How does a small protein hold on to a surface that is greasy in one place, charged in another, and lined with exposed backbone in between? That is the chemical problem here. The target is a PPOX class F420-dependent enzyme from bacteria, and the chain we see may be only one domain of it. The binder is a nanobody, a single antibody domain that makes most of its contacts through three loops, CDR1, CDR2 and CDR3. Every structure and every binding effect I describe is a computed estimate, still awaiting experimental confirmation.

Here is the target sequence: MNTLLTDQHTNLLASAQIGHMATSDSKGVPRIIPVCFVEVSGNIYSMIDKKPKVTDMTKLKRLQNILSNPNVSFLIDHYEEDWDKLWYLQINGKASLIDTPHSEMHDQLIRKYPPYTVMNVSHQPLIRIIPESINLWVNNN

And here is the nanobody we start from: EVQLVESGGGVVQPGGSLRLSCVASRIDFSSRVFAWYRQTPGNQRDWLATIISDGFELYADSVKGRFTVSRDNAKNTVYLQMNSLRPEDTALYYCRDENEQYWGQGTLVTVSS

Folding the sequences together gives this model.
């Protein structure tokens, strides 16, 4: 069991709708894109889109980055006008591509993002982030 | 316990071809992501190619067009076809089960005249 994430971390991850995943190639050139995601048992999971006709080159390059350089950073945050309530959660870790059809991770992704229901996604591979370090910043004076 | 056994390595001249095999046992092979890596002494393992369960293939830029990954689910085997080999392709080649992060023992490829 991965114990790196606390209950506070997992509650924030469950409530956040979009995360930002940063990857880099072997030369250190960064890319960052928004992703849909779930946390399951201490790891972060998101879908890939491997269809060339509907995938822009930025999404394909992210996948190539992960395969050649698994180091990633993942960010969720909260902004509102009352700055006393700002926070962010940054997770650094290793990403990999896994295939585990009809997994709990697929089920949770479909529950969190209902449009996946009509996309027949339970056979799609997943990007898995295994956290290695975590920084939660809360504006608590 | 997952076991991965690579084979097919050997000595080949520049410009030649070689086909590597990776036989997997004690897994649900058809549902797994497999990848090929290579390593030269003193360096980290470099990713070369990945094949997912439905046959979708991904390649590192350094080998695209020369190497082809494939799988045969009936034989629980992943292949790496290597064409137009160069001396810099000399390395120990590994297959990996990406789901469980298991490595094979490796098979040596030497490209020299």
């Amino acid at each position: 069991m991965n114990t790196l994430l606390t209950d506070q971390h997992t509650n924030l991850l469950a409530s956040a709708q979009i995360g930002h995943m940063a990857t880099s190639d072997s030369k250190g050139v960064p890319r960052i894109i928004p992703v849909c995601f779930v946390e399951v048992s201490g790891n972060i999971y998101s879908m890939i889109d491997k269809k060339p006709k509907v995938t822009d080159m930025t999404k394909l390059k992210r996948l190539q980055n992960i395969l050649s350089n698994p180091n990633v950073s993942f960010l969720i945050d909260h902004y509102e006008e009352d700055w006393d309530k700002l926070w962010y959660l940054q997770i650094n870790g290793k990403a990999s591509l896994i295939d585990t059809p009809h997994s709990e991770m697929h089920d949770q992704l479909i529950r969190k993002y209902p449009p996946y229901t009509v996309m027949n996604v339970s056979h799609q591979p997943l990007i898995r982030i295994i956290p290695e370090s975590i920084n939660l910043w809360v504006n608590n004076n | 316990e997952v076991q991965l056994v690579e084979s097919g390595g050997g000595v080949v001249q520049p410009g030649g071809s070689l086909r590597l095999s990776c036989v997997a046992s004690r897994i649900d092979f058809s549902s797994r992501v497999f990848a090929w890596y290579r390593q030269t002494p003193g360096n980290q393992r470099d990713w070369l190619a990945t094949i997912i369960s439905d046959g979708f293939e991904l390649y590192a830029d350094s080998v695209k067009g020369r190497f082809t990954v494939s799988r045969d689910n009936a034989k629980n085997t992943v292949y790496l076809q290597m064409n137009s080999l160069r001396p810099e392709d000399t390395a120990l080649y590994y297959c990996r089960d990406e789901n469980e992060q298991y490595w094979g023992q490796g098979t040596l490829v030497t490209v020299s005249s």

Residues are counted sequentially along each chain, not by an antibody numbering scheme. On the target, a helix offers Leu60, Leu63, Gln64 and Leu67. Beside it runs a strand with Leu97 and Ile98, leading into a loop with Asp99, Thr100 and Pro101. Lys50 and Pro125 sit on other loops, and Arg128 on another strand.

The starting nanobody meets the helix leucines with Trp47 and Leu58. Its Val33 lies against Leu97, Ile98 and Asp99. Its Asp54 forms a salt bridge with the target's Lys50, and its Asn99 uses its side chain to hydrogen-bond to the backbone of the target's Asp99. Keep that last pair in mind, because both chains have a residue 99.

**Design 1: arginine 32 to histidine**

Position 32 is in CDR1. In the starting nanobody, which is our first working design, Arg32 only grazes the target's Asp99.

Outcome of arginine 32 to histidine: it is predicted to stabilize the complex with the target, and by a large margin. The mutation is carried forward.

His32 makes the same slight contact with Asp99. Nearby, the binder's Ser53 now rests against Asp99 but loses its backbone hydrogen bond to it. Charge alone would have favored arginine beside an aspartate, so the contacts don't really explain the gain.

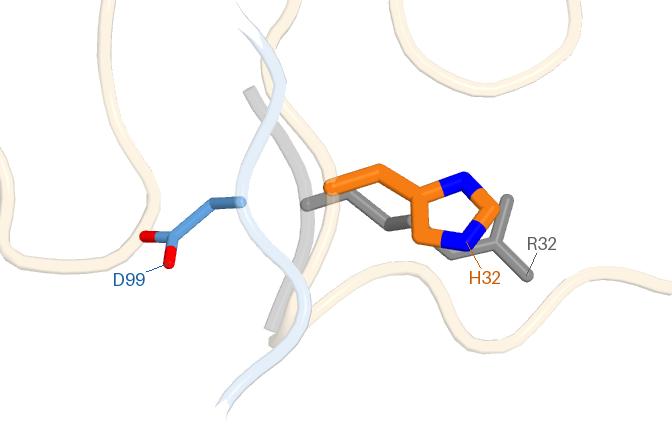
Arginine 32 to histidine beside the target's Asp99, with the old side chain in gray, the new one in orange and the target in blue. In every panel, a dashed line is a polar contact in that particular model; the discussion ignores those that don't recur across predictions.

**Design 2: leucine 58 to arginine, asparagine 99 to valine**

Two mutations come together. Leu58, in CDR2, sits against the target's Leu63 and Leu67. Asn99, in CDR3, touches Ile98, hydrogen-bonds through its side chain to the backbone of Asp99, and hydrogen-bonds through its own backbone to Arg128.

The double mutant's predicted binding falls far short of the working design, which stays as it was.

The model finds no reliable placement for the new side chains, so there are no new contacts to read. A plausible reason is a swap of polarity at both places: a charge facing leucines, and a greasy side chain where a hydrogen bond was. We can't divide the blame.

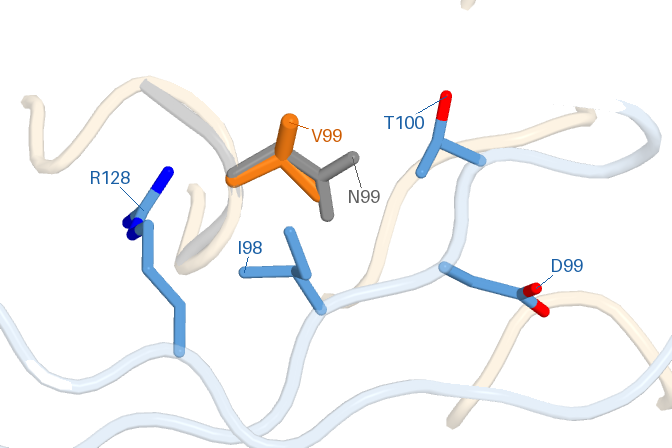
Asparagine 99 to valine, laid onto the earlier design's pose, near the target's Ile98, Asp99, Thr100 and Arg128.

**Design 3: serine 31 to threonine, leucine 58 to phenylalanine, asparagine 99 to tyrosine**

Ser31, in CDR1, lightly touches Asp99, Thr100 and Pro101 on the target. Leu58 and Asn99 have the roles we just saw, against the helix leucines and the backbone of Asp99.

By the model's reckoning, this triple mutant is a much weaker binder than the working design. None of the three is kept.

Again the binding pose can't be trusted in detail. All three new side chains are larger than the old ones, so crowding is a fair guess, but nothing here isolates which one matters.

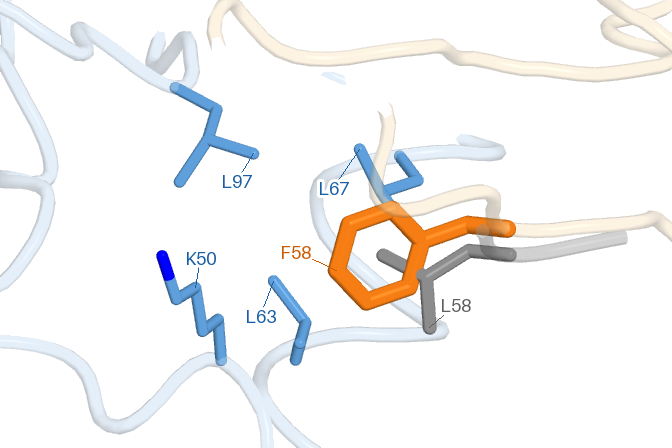
Leucine 58 to phenylalanine, with the target's Lys50, Leu63, Leu67 and Leu97.

**Design 4: valine 33 to isoleucine**

Now a single mutation in CDR1. Val33 lies against the target's Ile98 and Asp99, and isoleucine adds just one carbon.

Outcome of valine 33 to isoleucine: it is predicted to destabilize the complex with the target. Valine stays.

The whole pose shifts. Ile33 keeps Asp99 but loses Ile98, and Asn99 also lets go of Ile98. The binder's Ser53 leaves Asp99, and Glu98 gives up its backbone hydrogen bond to Arg128. There are gains too: Ile52 reaches Pro125, Tyr59 forms a backbone hydrogen bond to Gln64, and the binder's Asp61 pairs with the target's Lys61. The extra carbon may simply not fit among the present neighbors.

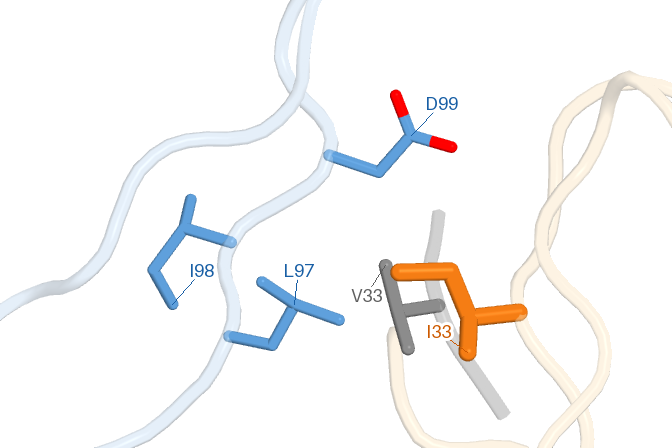
Valine 33 to isoleucine against the target's Leu97, Ile98 and Asp99.

**Design 5: valine 33 to tyrosine, threonine 50 to methionine, asparagine 99 to histidine**

Val33 and Asn99 we know. Thr50, in CDR2, rests against the target's Leu67.

This variant's binding is predicted to underperform the working design by a wide margin, and the working design stands.

No dependable contacts come out of the model. All three replacements are bulkier, so poor fit is again a reasonable suspicion, with no way to say where it starts.

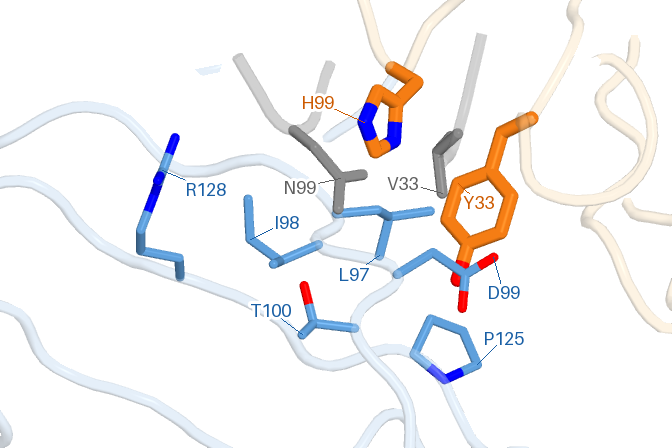
Valine 33 to tyrosine and asparagine 99 to histidine, near the target's Leu97, Ile98, Asp99, Thr100, Pro125 and Arg128.

**Design 6: serine 31 to glutamine**

Position 31 is now tested alone. Ser31 makes only light contact with Asp99, Thr100 and Pro101.

By the model's reckoning, the glutamine variant is a weaker binder than the working design. Serine remains.

Gln31 actually settles more firmly against Pro101. So a fuller contact comes with a poorer prediction, and the contacts don't tell us why.

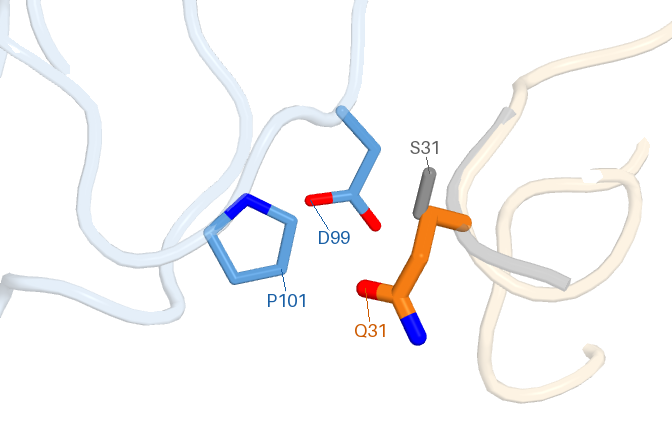
Serine 31 to glutamine, with the target's Asp99 and Pro101.

**Design 7: glutamine 101 to glycine**

Gln101 is in CDR3, at the edge of the interface, where it brushes the target's Arg128 and Ile130. Glycine removes the side chain altogether.

Outcome of glutamine 101 to glycine: a strongly destabilized complex, as predicted. Glutamine stays.

Gly101 has no steady contact with the target. Losing such a light touch hardly accounts for so large a drop, so I would leave the cause open.

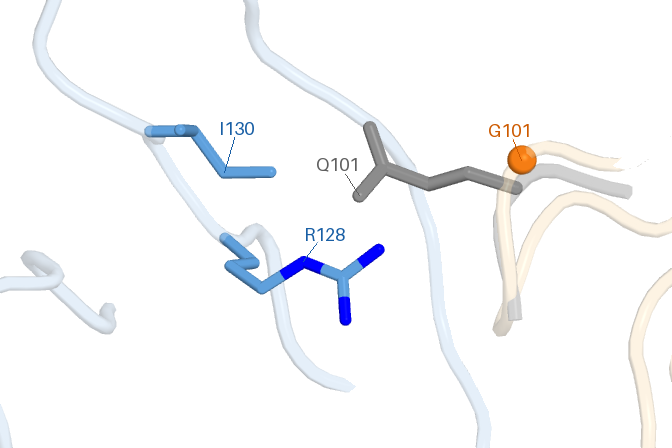
Glutamine 101 to glycine, beside the target's Arg128 and Ile130.

**Design 8: serine 31 to arginine, aspartate 54 to glutamine, asparagine 99 to glutamine**

The new position is Asp54, in CDR2, which holds the target's Lys50 in a salt bridge. Ser31 and Asn99 are as before.

The triple mutant is predicted to bind far less well than the working design, and nothing is carried forward.

The placement is unreliable once more. Glutamine has no charge, so it can't replace the salt bridge to Lys50. That may contribute, though the other two mutations could matter just as much.

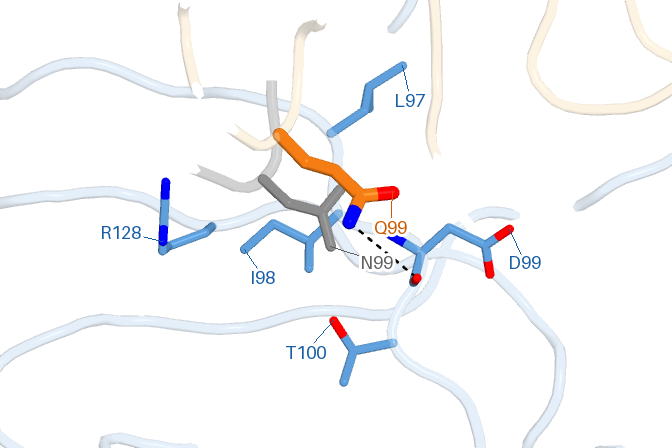
Asparagine 99 to glutamine, near the target's Leu97, Ile98, Asp99, Thr100 and Arg128.

**Design 9: valine 33 to isoleucine, isoleucine 52 to phenylalanine, tyrosine 59 to phenylalanine**

Isoleucine returns at 33, this time with company in CDR2. Val33 touches Ile98 and Asp99, Ile52 touches Leu97 and Asp99, and Tyr59 has no steady contact.

This variant's binding is predicted to outperform the working design. All three mutations are carried forward together.

Ile33 now reaches Leu97, Ile98 and Asp99. Phe52 covers Lys50, Leu97 and Pro125, while Phe59 just touches Gln64. Tyr37 gains a side-chain hydrogen bond to the backbone of Leu67, and Trp47 meets Gln64. Some contacts go: Ser53 with Asp99, Leu58 with Leu67, and Glu98's backbone hydrogen bond to Arg128. The larger greasy surface probably helps, but the credit belongs to the set.

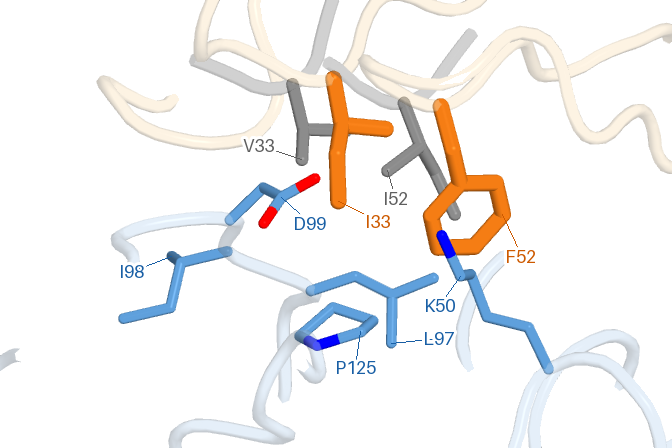
Valine 33 to isoleucine and isoleucine 52 to phenylalanine, against the target's Lys50, Leu97, Ile98, Asp99 and Pro125.

**Design 10: phenylalanine 52 to tyrosine, phenylalanine 59 to arginine, glutamine 101 to glutamate**

Phe52 lies on Lys50, Leu97 and Pro125, and Phe59 grazes Gln64. In this working design, Gln101 hydrogen-bonds to Arg128.

By the model's reckoning, the triple mutant is a far weaker binder than the working design. The phenylalanines and the glutamine stay.

There is no trustworthy pose to inspect. Tyrosine keeps the ring but brings a polar hydroxyl to a largely greasy spot, which is one suspect among three.

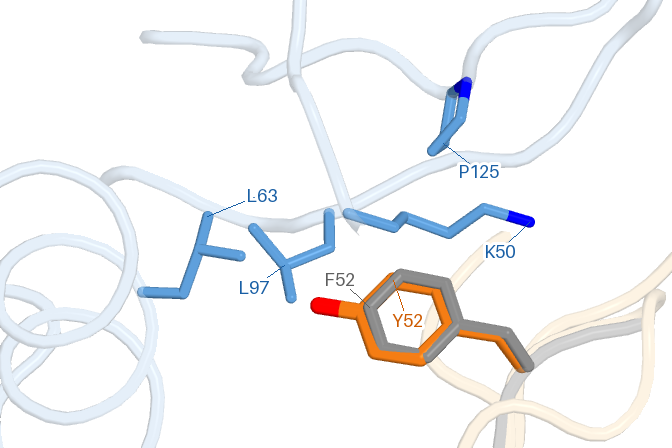
Phenylalanine 52 to tyrosine, laid onto the earlier design's pose, with the target's Lys50, Leu63, Leu97 and Pro125.

**Design 11: isoleucine 33 to valine**

This takes position 33 back to its original residue, but leaves Phe52 and Phe59 in place. Ile33 is touching Leu97, Ile98 and Asp99.

Outcome of isoleucine 33 to valine: it is predicted to destabilize the complex badly. Isoleucine stays.

The model can't place Val33 with any assurance. Set this beside design 4, where isoleucine was the poorer choice. The preferred size at 33 seems to depend on its neighbors, and with the phenylalanines present, valine may be too small.

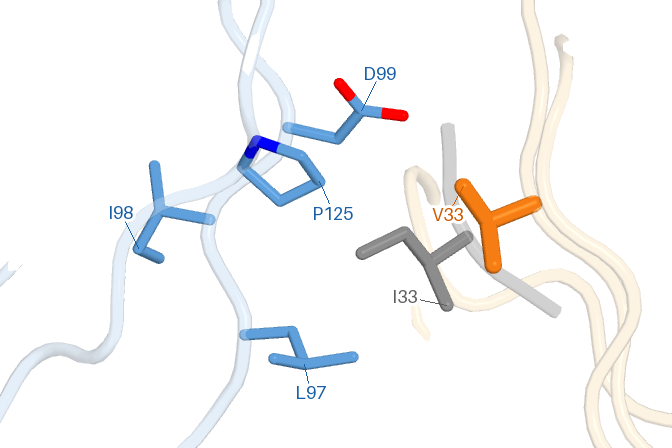
Isoleucine 33 to valine, near the target's Leu97, Ile98, Asp99 and Pro125.

**Design 12: aspartate 28 to isoleucine, glutamine 101 to glycine**

Asp28, in CDR1, has no steady contact with the target. Gln101 hydrogen-bonds to Arg128.

The double mutant's predicted binding roughly parallels the working design. With no gain, neither mutation is adopted.

Ile28 still touches nothing steadily, and Gly101 loses the hydrogen bond. Yet the same glycine looked very costly in design 7. Either the background has changed its importance or isoleucine 28 compensates, and the contacts can't decide between them.

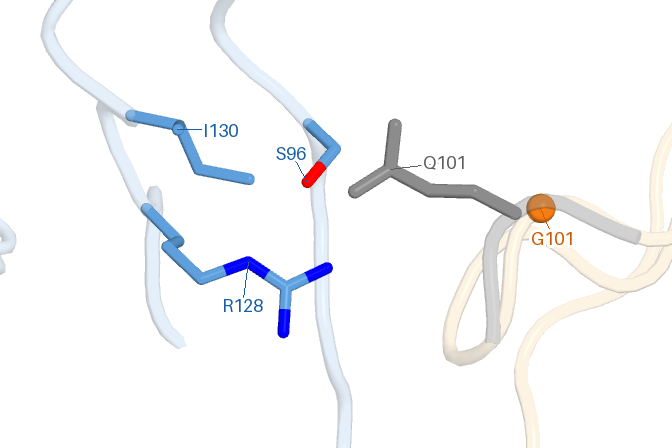
Glutamine 101 to glycine, near the target's Ser96, Arg128 and Ile130.

**Design 13: threonine 50 to lysine**

Thr50 sits against the target's Leu67, and here it changes alone.

By the model's reckoning, the lysine variant is a much weaker binder than the working design. Threonine stays.

The new side chain has no dependable placement. The likely reason is plain: lysine is long and charged, and the neighbor it would face is a leucine.

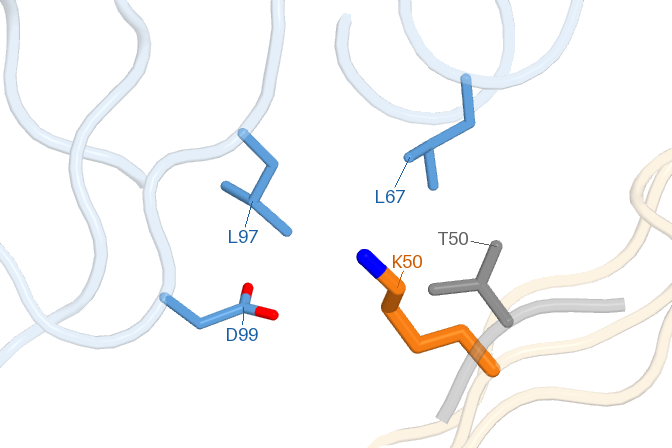
Threonine 50 to lysine, with the target's Leu67, Leu97 and Asp99.

**Design 14: isoleucine 33 to leucine, glutamate 98 to valine**

Ile33 touches Leu97, Ile98 and Asp99. Glu98, in CDR3, lightly touches Leu67, Leu97, Ile98 and Arg128.

Outcome of the pair: it is predicted to stabilize the complex with the target. Both mutations are carried forward.

Leu33 keeps all three contacts of the isoleucine. Val98 now sits firmly on Leu67 and Leu97, though Trp47 loses Ser68 and Asn99 loses its backbone hydrogen bond to Arg128. Trading a charge for a greasy side chain beside two leucines makes sense, but the mutations were not tested apart.

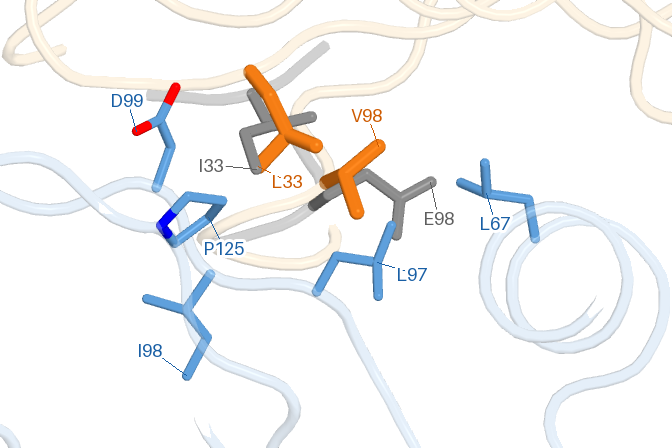
Isoleucine 33 to leucine and glutamate 98 to valine, against the target's Leu67, Leu97, Ile98, Asp99 and Pro125.

**Design 15: phenylalanine 56 to threonine, phenylalanine 59 to arginine**

Both positions are in CDR2. Phe56 covers Lys50 and Leu60, and Phe59 makes a backbone hydrogen bond to Gln64.

The double mutant is predicted to underperform the working design, so both phenylalanines remain.

Thr56 touches Lys50 and Lys51 but no longer Leu60. Arg59 only skims Gln64, without the hydrogen bond. The loss of greasy surface is a likely factor, shared between two mutations we can't separate.

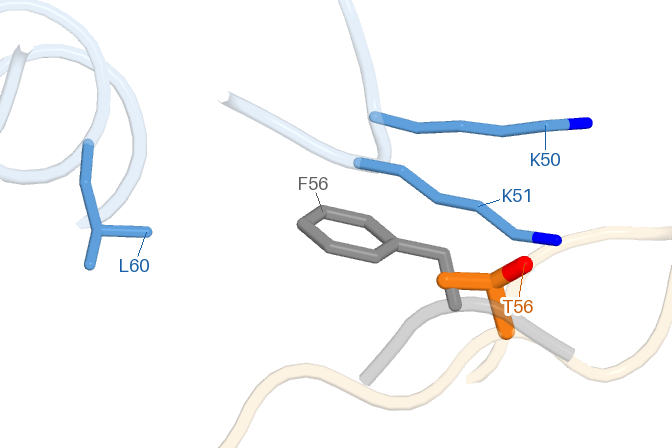
Phenylalanine 56 to threonine, near the target's Lys50, Lys51 and Leu60.

**Design 16: histidine 32 to serine**

We return to the position of design 1. His32 makes its slight contact with Asp99.

By the model's reckoning, the serine variant is a weaker binder than the working design. Histidine stays.

Ser32 touches Asp99 just as slightly. The losses are next door: Leu33 leaves Ile98, Val98 leaves Leu97, and Asn99 no longer rests against Asp99. Histidine may help by supporting its neighbors, since its own contact barely changes.

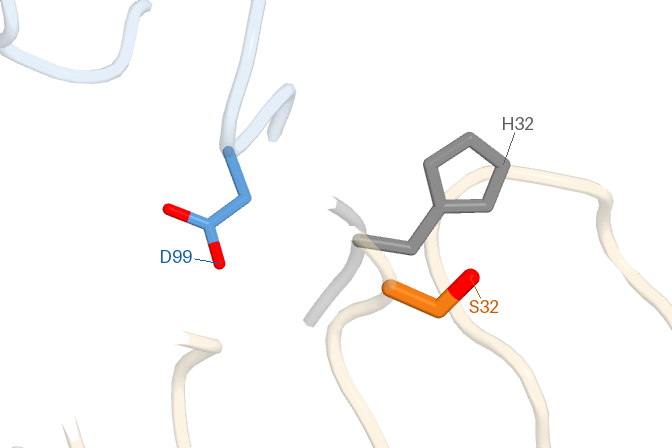
Histidine 32 to serine beside the target's Asp99.

**What this site asks for**

The best design overall is the one from design 14, carrying His32, Leu33, Phe52, Phe59 and Val98. It is predicted to bind far better than the starting nanobody.

Its sequence is: EVQLVESGGGVVQPGGSLRLSCVASRIDFSSHLFAWYRQTPGNQRDWLATIFSDGFELFADSVKGRFTVSRDNAKNTVYLQMNSLRPEDTALYYCRDVNEQYWGQGTLVTVSS

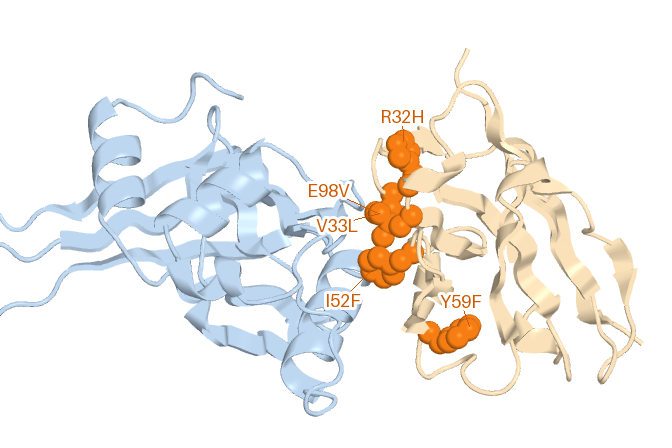
The whole final complex, with the target in pale blue, the nanobody in pale orange and the side chains that differ from the start as orange spheres.

So what do the predictions favor? First, greasy side chains that fill the space over Leu97, Ile98 and the helix leucines. Position 33 wants an aliphatic residue whose size suits its neighbors: valine beside Ile52, isoleucine or leucine beside Phe52. Phenylalanine at 52 and valine at 98 look favorable, though each arrived with other mutations. Leu58 and Phe56 are best left alone, with the same caution, as their replacements were only tried in combination.

Second, polar groups where the target offers a partner. Asp54 answers Lys50, and Asn99 answers the backbone of Asp99. Every design that replaced either one was predicted to be far worse, but always with other mutations alongside.

Third, restraint with size and charge. Threonine at 50 is preferred, and lysine there is costly on its own. Serine at 31 beats glutamine, and histidine at 32 beats both arginine and serine, for reasons the contacts don't show. Gln101 remains an open question, since its value seems to change with the background.

The thing to avoid, then, is a charged or oversized side chain pushed against the leucines, and the thing to remember is that a mutation is judged in its surroundings: the same isoleucine at 33 was predicted to hurt in one design and belonged to a better one later.